Engineer: The target is the UPF0225 protein YchJ from Nitrosophilus labii: MAPDALTLMKSRYCAYATGKVHYIIKTTHPDNSDYTEDTKRWKEDIALFCKNTDFLKLTVLQFIDGKEEAYVTFSAILSSGELKEKSRFLKKDGKWLYVDGEFN

The starting nanobody, numbered sequentially along its chain, is: QVQLVESGGGLVQAGGTLKLSCAASGSTDLIFEMAWYRQAPGKQRELVASINIVGSTDYADSVKGRFTISKDNAENTLYLRMNSLKPEDTAVYYCKAFIFLVLGTETYWGQGTQVTVSS

Computed backbone of the complex, before any changes:
């Protein structure tokens, strides 16, 4: 269990980079608009994305911590290009979970 | 962000053909899958056809052999060619884009375009 949202963010990045599909699903908040209990298709899509994408560099730009809600802004270099994301995290039952992101 | 604008809907007689378009704009390089959904009055929105980044397609049984999904990657435009249209194909047709960010996904919907098939 990640102690804060920044640690969760880094762990999810590593999970995508190494194809740890179950970890990505386990750490997704139910308020995510793509959340589904039918995980078969969800797992297949994540696996295909991980297979077709290399994760090359991660740079944390800002961390806004909080007790129940937190944000991490970071830049990532993927095989598809550079993406800047501001990710939102919520605490549920004592666990930090990924909710959604804004990107440029 | 991704914006989707559907066009090509209208009134058509049974047995006719119609081609729907969905122009995608914004961060279109992030799109993992695009799809057409439809919703008839009093029914739930249903998948019609989808196409993903490796060109794999999926079709609802009710439209197989009649509808063809395709995507022009240069123009970021999704198409649905509908042949042999039936009154039961009458619905609002919605374009969907499913994208991957770095740590998650997002889904975008168009405003919909009405397709009406008369007897």
């Amino acid at each position: 269990m990640a102690p804060d949202a920044l640690t969760l963010m880094k762990s999810r990045y590593c999970a995508y980079a190494t194809g740890k599909v179950h970890y990505i699903i386990k750490t997704t908040h139910p308020d995510n608009s793509d959340y589904t209990e039918d995980t078969k298709r969800w797992k297949e899509d994540i696996a295909l994305f991980c297979k077709n994408t290399d994760f090359l560099k991660l740079t944390v730009l800002q961390f806004i911590d909080g007790k129940e809600e937190a944000y991490v802004t970071f830049s990532a270099i993927l095989s598809s290009g550079e993406l800047k994301e501001k990710s939102r995290f919520l605490k549920k039952d004592g666990k930090w979970l990924y909710v959604d992101g804004e990107f440029n | 962000q991704v914006q989707l604008v559907e066009s090509g809907g209208g009134l058509v007689q049974a047995g006719g053909t119609l081609k729907l378009s969905c122009a995608a704009s914004g961060s279109t390089d992030l799109i993992f899958e695009m799809a057409w959904y439809r919703q008839a009055p009093g029914k739930q929105r249903e998948l019609v056809a989808s196409i993903n980044i490796v060109g794999s397609t999926d079709y609802a049984d009710s439209v197989k052999g009649r509808f063809t999904i395709s995507k022009d990657n240069a123009e970021n435009t999704l198409y649905l060619r509908m042949n042999s249209l039936k009154p039961e194909d009458t619905a609002v047709y919605y374009c969907k884009a499913f994208i991957f960010l770095v740590l998650g996904t997002e889904t975008y919907w168009g405003q919909g375009t009405q397709v009406t098939v008369s007897s």

Analyst: All structures and outcomes here are computed predictions, untested by experiment.

Engineer: In the binder's CDR3, L101 lies against target E85, G101 and F103. V102 touches target Y13, F74, A76 and L83, and its backbone hydrogen-bonds to E85. Would L101T with V102P disrupt binding?

Analyst: Yes, predicted binding is severely disrupted, so the starting design stays the reference. The mutant has no reliable placement on the target, leaving no contacts to explain the loss.

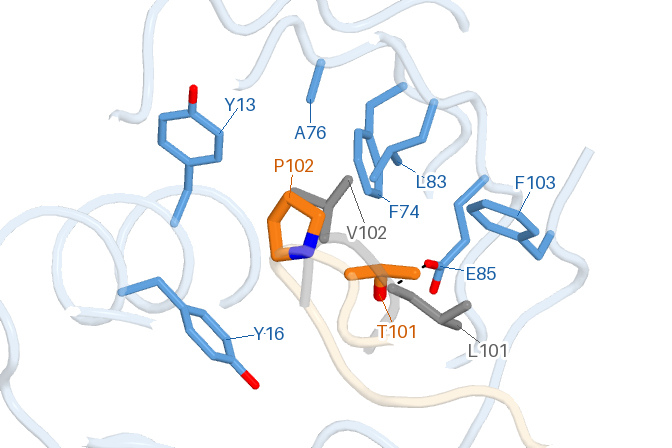
V102P and L101T near target Y13, F74, E85 and F103, with old side chains gray, new ones orange and target residues blue. Only one of the repeated predictions is pictured each time, with dashes for its possible hydrogen bonds; the text follows the consensus of the predictions, so the two can differ.

Engineer: Binder E106, also in CDR3, makes a backbone hydrogen bond to target D34. Good or bad for binding: V102P with E106L?

Analyst: Good, by prediction, and this becomes the reference. P102 keeps valine's hydrophobic neighbors, though proline has no backbone NH to donate and the bond to target E85 goes. Binder L103 also loses backbone bonds to target Y16 and E85. L106 now rests on target F103, and binder I53 reaches target N52. A stiffer loop or the new hydrophobic contact may outweigh the lost bonds.

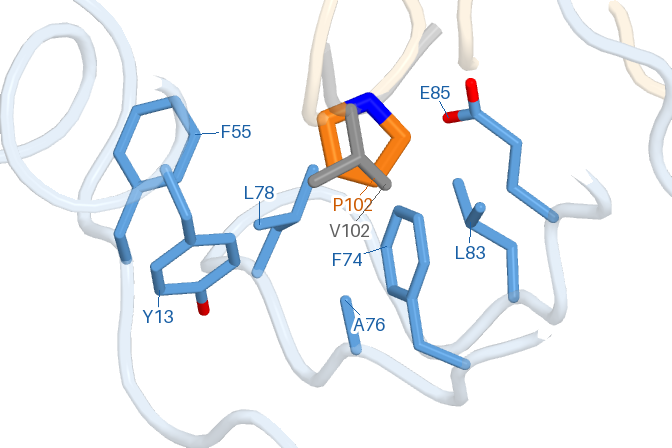
V102P among target Y13, F74, A76 and L83.

Engineer: Binder V54 in CDR2 touches target L48, and L101 still meets target E85, G101 and F103. What is the expected outcome of V54Y with L101Y?

Analyst: Likely far weaker binding than the reference. No dependable complex emerges. Either tyrosine might be too bulky, but the pair can't be separated.

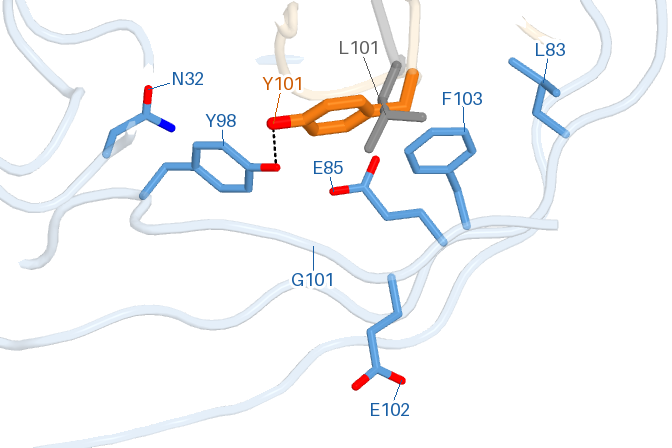
L101Y near target L83, E85, Y98 and F103.

Engineer: In the starting design, CDR3 residues T105 and T107 hydrogen-bond to D34, in a target loop. Would the binder bind better or worse after T105Q with T107Y?

Analyst: Much worse, the prediction says, and its position becomes uncertain. Longer side chains may fit poorly around the aspartate, though there are no contacts to confirm that.

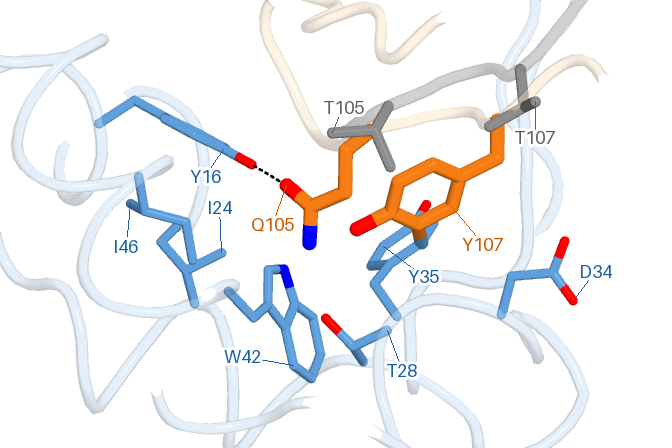
T105Q and T107Y near target D34, Y35 and W42.

Engineer: Binder D29 in CDR1 only grazes target S80, while L101 sits on target E85, G101 and F103. Does binding rise after D29N with L101T?

Analyst: Yes, predicted binding rises, and both changes carry forward. N29 hydrogen-bonds to the target's S80 backbone, where an amide can donate and a carboxylate cannot. T101 touches target L83 and E85 and hydrogen-bonds to the latter. Binder P102 trades target A76 for F55 and L78. Either new bond could help. L101T and V102P fare badly as a pair in the starting design, so their effect apparently depends on the accompanying changes.

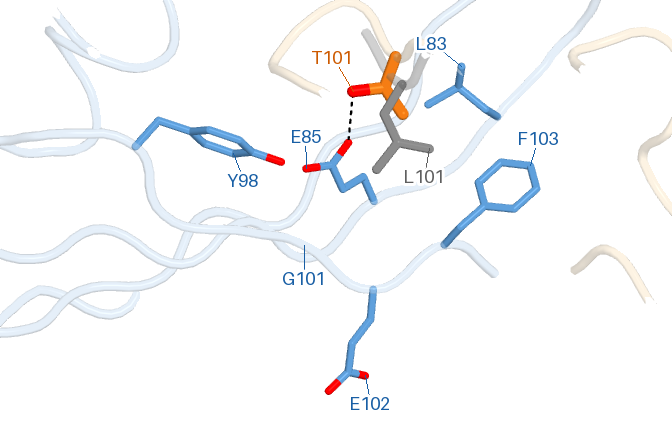
L101T beside target L83, E85 and F103.

Engineer: In this reference, binder T107 has no lasting target contact. Would T107H disrupt binding?

Analyst: No, it is predicted to enhance binding, and becomes the reference. H107 hydrogen-bonds to target D34, plausibly because histidine reaches farther than threonine while still offering a donor. Binder S27 loses contact with target F103, and binder F98 with D34, evidently at a tolerable cost.

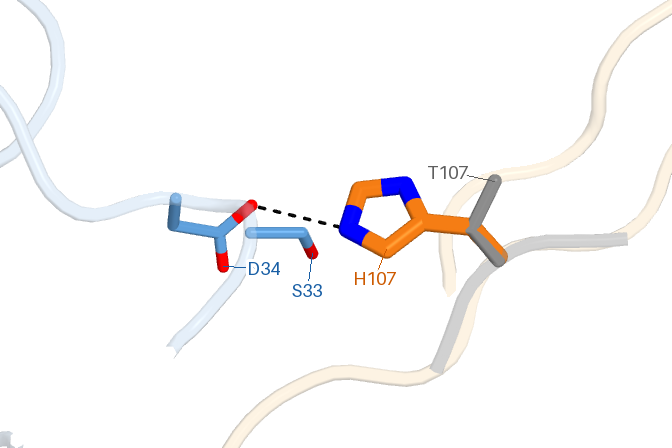
T107H beside target S33 and D34.

Engineer: Binder L30 in CDR1 covers target S80, G81, L83 and F103, and I99 in CDR3 also touches F103. Good or bad: L30R with I99W?

Analyst: Bad for predicted binding, so neither is kept. R30 retains only target S80, and W99 finds no stable partner. Binder Y108 also leaves target F103. That aromatic ring seems to favor the aliphatic cover it had, though neither change can be blamed alone.

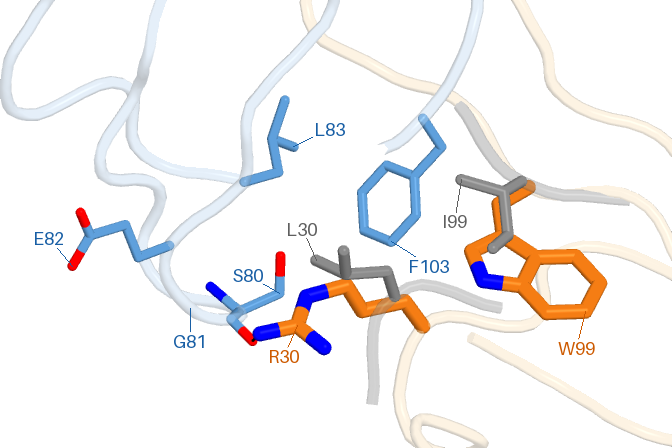
L30R and I99W near target S80, G81, L83 and F103.

Engineer: Binder E33 in CDR1 and D58 in CDR2 form salt bridges with target R41, although E33 also sits near the like-charged target D45. How should E33A with D58N compare with the reference?

Analyst: Binding is likely impaired. Neither new residue holds a contact, and binder I53 and F100 lose target N52 and Y16, respectively. Neutralizing the acids probably costs more at R41 than it relieves at D45.

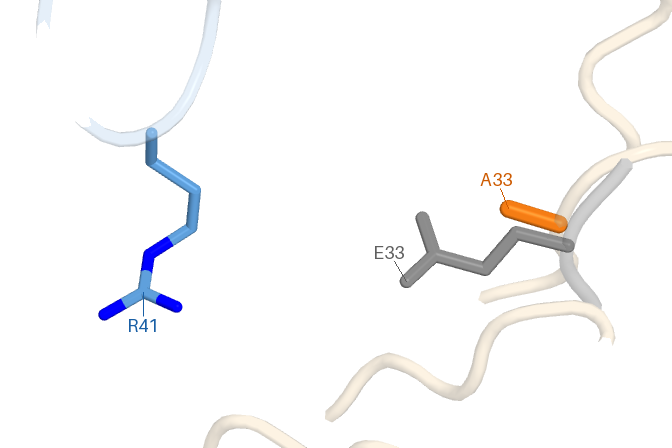
E33A beside target R41.

Engineer: Binder P102 nestles among target Y13, F55, F74, L78 and L83, while G104 just brushes target R12, Y16 and Y98. Better or worse after P102V with G104M?

Analyst: Far worse, as modelled. V102 misses target F74 and L83. M104 lies along target E85, Y98, G101 and E102, and binder L103 shifts its backbone bond from target R12 to Y98. The starting design binds with valine in the predictions, so I suspect that replacing glycine distorts the loop, but that change isn't isolated.

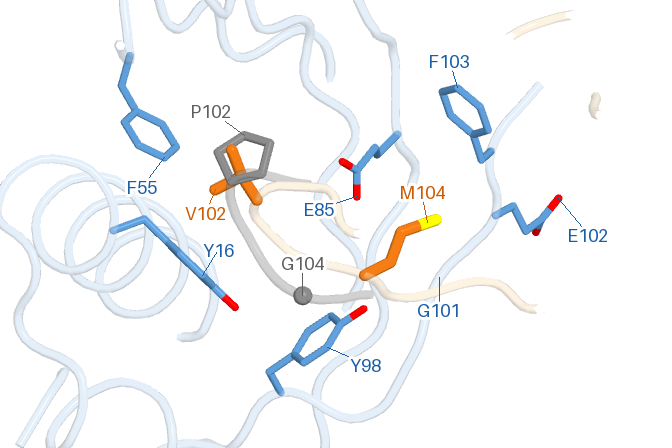
P102V and G104M near target F55, E85, Y98 and E102.

Engineer: Binder T105 both leans on target D34 and hydrogen-bonds to it. Does binding rise after T105S?

Analyst: No, predicted binding stays about flat, and the reference keeps threonine. Serine preserves the hydrogen bond without the packing, suggesting that the methyl group adds little.

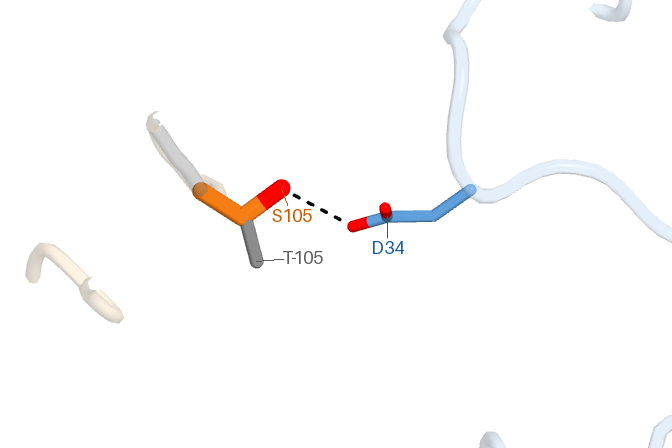
T105S next to target D34.

Engineer: Binder I31 in CDR1 has no consistent target contact. Would I31L together with T105S disrupt binding?

Analyst: Yes, modelled binding weakens, and the mutant is dropped. S105 still bonds to target D34 and L31 makes no steady contact, but binder Y108 loses target F103. Since T105S alone is about neutral, I31L is the likelier cause, perhaps through loop shape. The contacts don't show how.

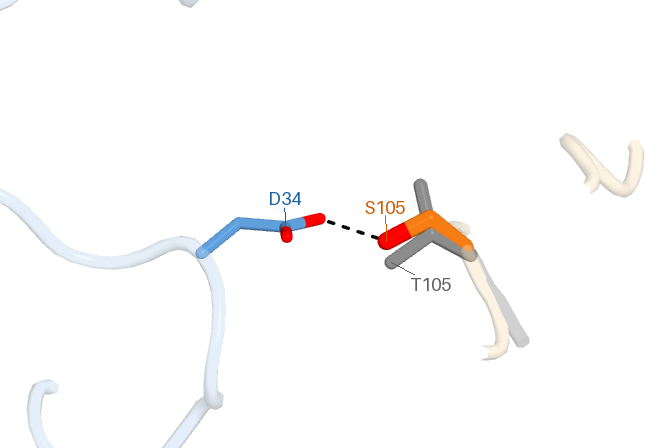
T105S and its target neighbor D34.

Engineer: Binder F100 in CDR3 sits against the target's helical residues Y16, D45, I46 and F49. Good or bad: F100W?

Analyst: Very bad, according to the prediction. Tryptophan touches the same residues, but binder F32 loses target D45 and binder L103 loses target Y13. The larger ring probably pushes its neighbors off the surface.

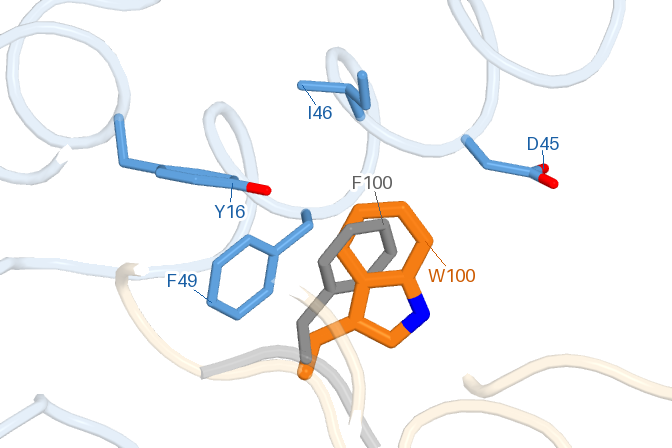
F100W among target Y16, D45, I46 and F49.

Engineer: Binder L103 lodges among target M9, R12, Y13, F74 and Y98, with a backbone bond to R12. What outcome is expected for L103Y?

Analyst: Likely much poorer binding than the reference. Y103 gives up target R12, touches E85 and bonds through its backbone to Y98. Binder P102 loses target F74, and T101 stops packing on E85. This largely hydrophobic pocket between helix and strands seems unable to take tyrosine without displacing the loop.

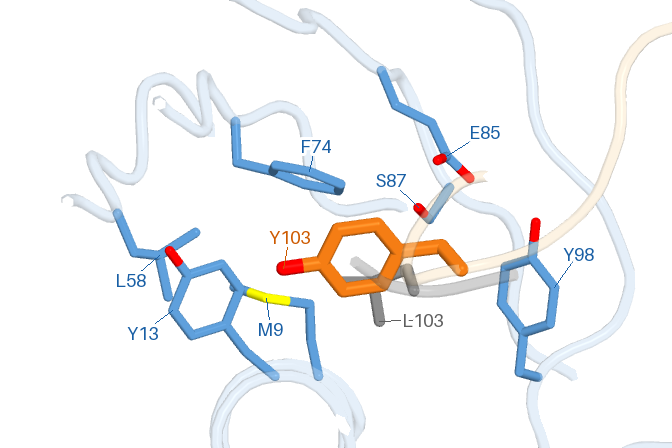
L103Y among target M9, Y13, F74, E85 and Y98.

Engineer: Binder T101 touches target L83 and hydrogen-bonds to E85, near L103 in its pocket. Better or worse after T101M with L103I?

Analyst: Worse, apparently, in the prediction. I103 keeps leucine's contacts and adds target Y16, F89 and a backbone bond to E85. M101 reaches target F103 but cannot replace threonine's hydroxyl bond, and binder P102 loses target F55 and L78. Those losses may outweigh the gains, so isoleucine itself isn't necessarily at fault.

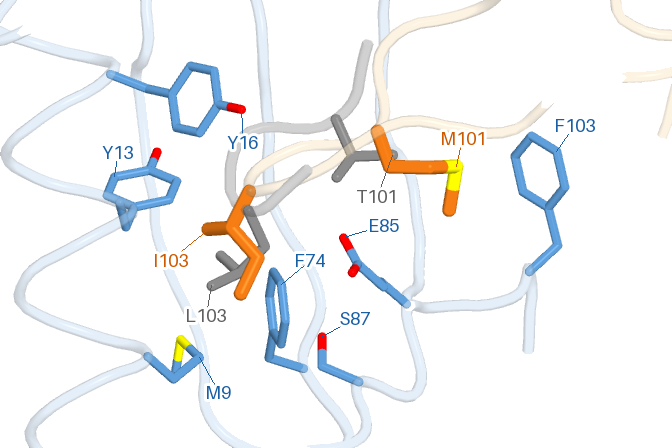
L103I and T101M near target M9, Y13, E85 and F103.

Engineer: Binder F98 in CDR3 scarcely reaches target D34 and D45. Does binding rise after F98R?

Analyst: No, computed binding is about level, and the reference stands. R98 forms salt bridges with both aspartates, but the cost of stripping water from the charges and ordering a flexible side chain may cancel the benefit.

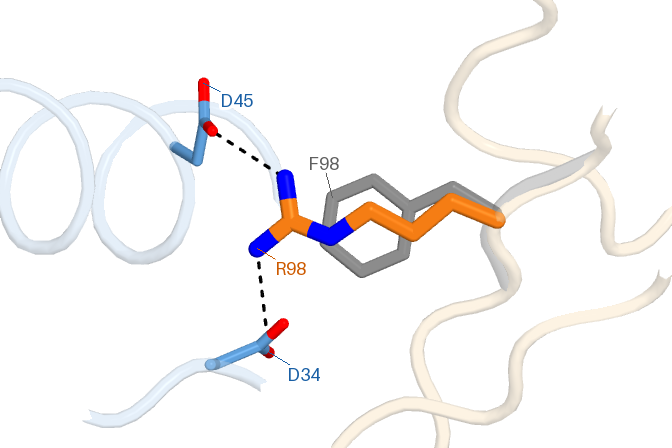
F98R with target D34 and D45.

Engineer: Binder L30 covers target S80, G81, L83 and F103, and I53 in CDR2 touches target N52. Would L30R with I53S disrupt binding?

Analyst: Yes, predicted binding falls. R30 hydrogen-bonds to the backbone of target S80 and E82 but leaves L83 and F103. S53 only skims target L48, and binder F32 loses target F49. Both mutants containing L30R give up hydrophobic contact and fare worse, which suggests leucine suits this spot, though each carries another change.

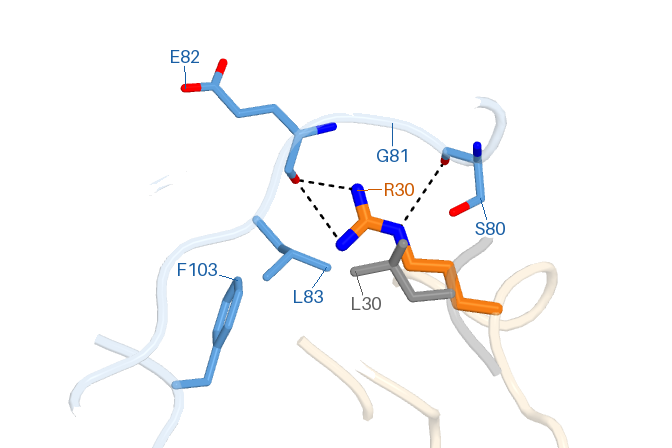
L30R near target S80, E82, L83 and F103.

Engineer: Binder T101 holds target L83 and E85, and L103 fills the pocket by target M9 and Y13. Good or bad: T101Y with L103V?

Analyst: Very bad for predicted binding. Y101 leaves target E85, lies against F74, L83 and Y98, and hydrogen-bonds to S87 and Y98. V103 keeps its backbone bond to target R12 but packs only against M9 and F74. Binder L30 and I99 both lose target F103. A bigger residue at 101 and a smaller one at 103 probably reseat the loop.

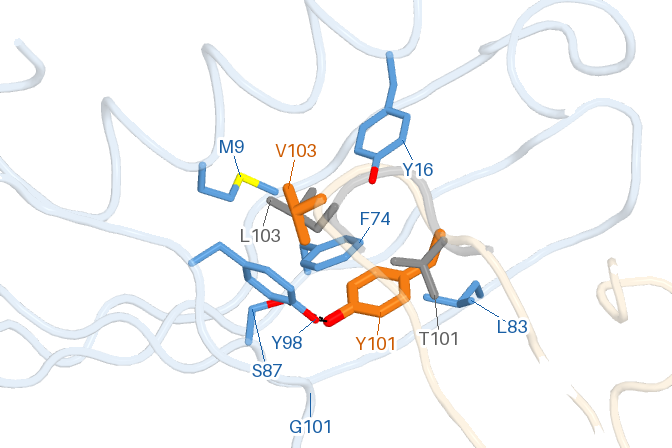
L103V and T101Y near target M9, F74, S87 and Y98.

Engineer: Which design is best overall?

Analyst: The one carrying D29N, L101T, V102P, E106L and T107H, predicted to bind far better than the starting design, with a confidently modelled interface: QVQLVESGGGLVQAGGTLKLSCAASGSTNLIFEMAWYRQAPGKQRELVASINIVGSTDYADSVKGRFTISKDNAENTLYLRMNSLKPEDTAVYYCKAFIFTPLGTLHYWGQGTQVTVSS

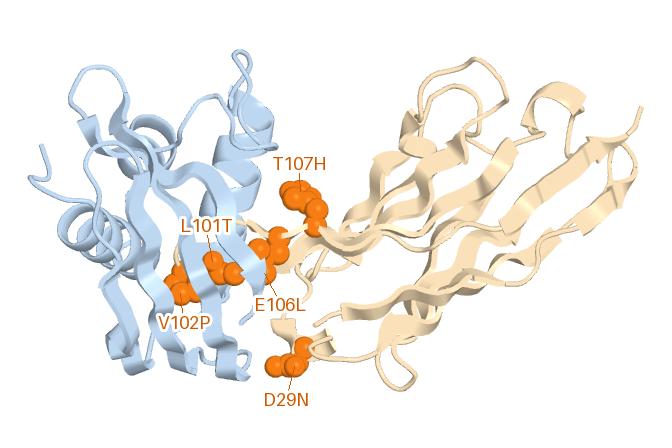
The final complex, with the target pale blue, the binder pale orange and side chains that differ from the start as orange spheres.

Engineer: What does this target want from a binder?

Analyst: The predictions favor a closely fitted, hydrophobic CDR3, with binder F100 against the target's helices, P102 among target Y13, F55, F74, L78 and L83, and L103 in the pocket by target M9 and Y98. Binder L30, I99, L106 and Y108 gather on target F103, while binder F32, I53 and V54 cover the helix from target D45 to N52.

Around that core, they favor hydrogen-bond donors: binder N29 for the target's S80 backbone, T101 for target E85, and H107 plus a small hydroxyl at 105 for target D34. Acids at binder 33 and 58 suit target R41.

They disfavor tryptophan at binder 100 and tyrosine at 103. From paired changes, and so less certainly, they also disfavor arginine at 30, leucine at 31, tyrosine at 101, replacing G104 with methionine, and neutralizing both acids. Extra contacts, even salt bridges, need not improve predicted binding, especially when they displace existing ones.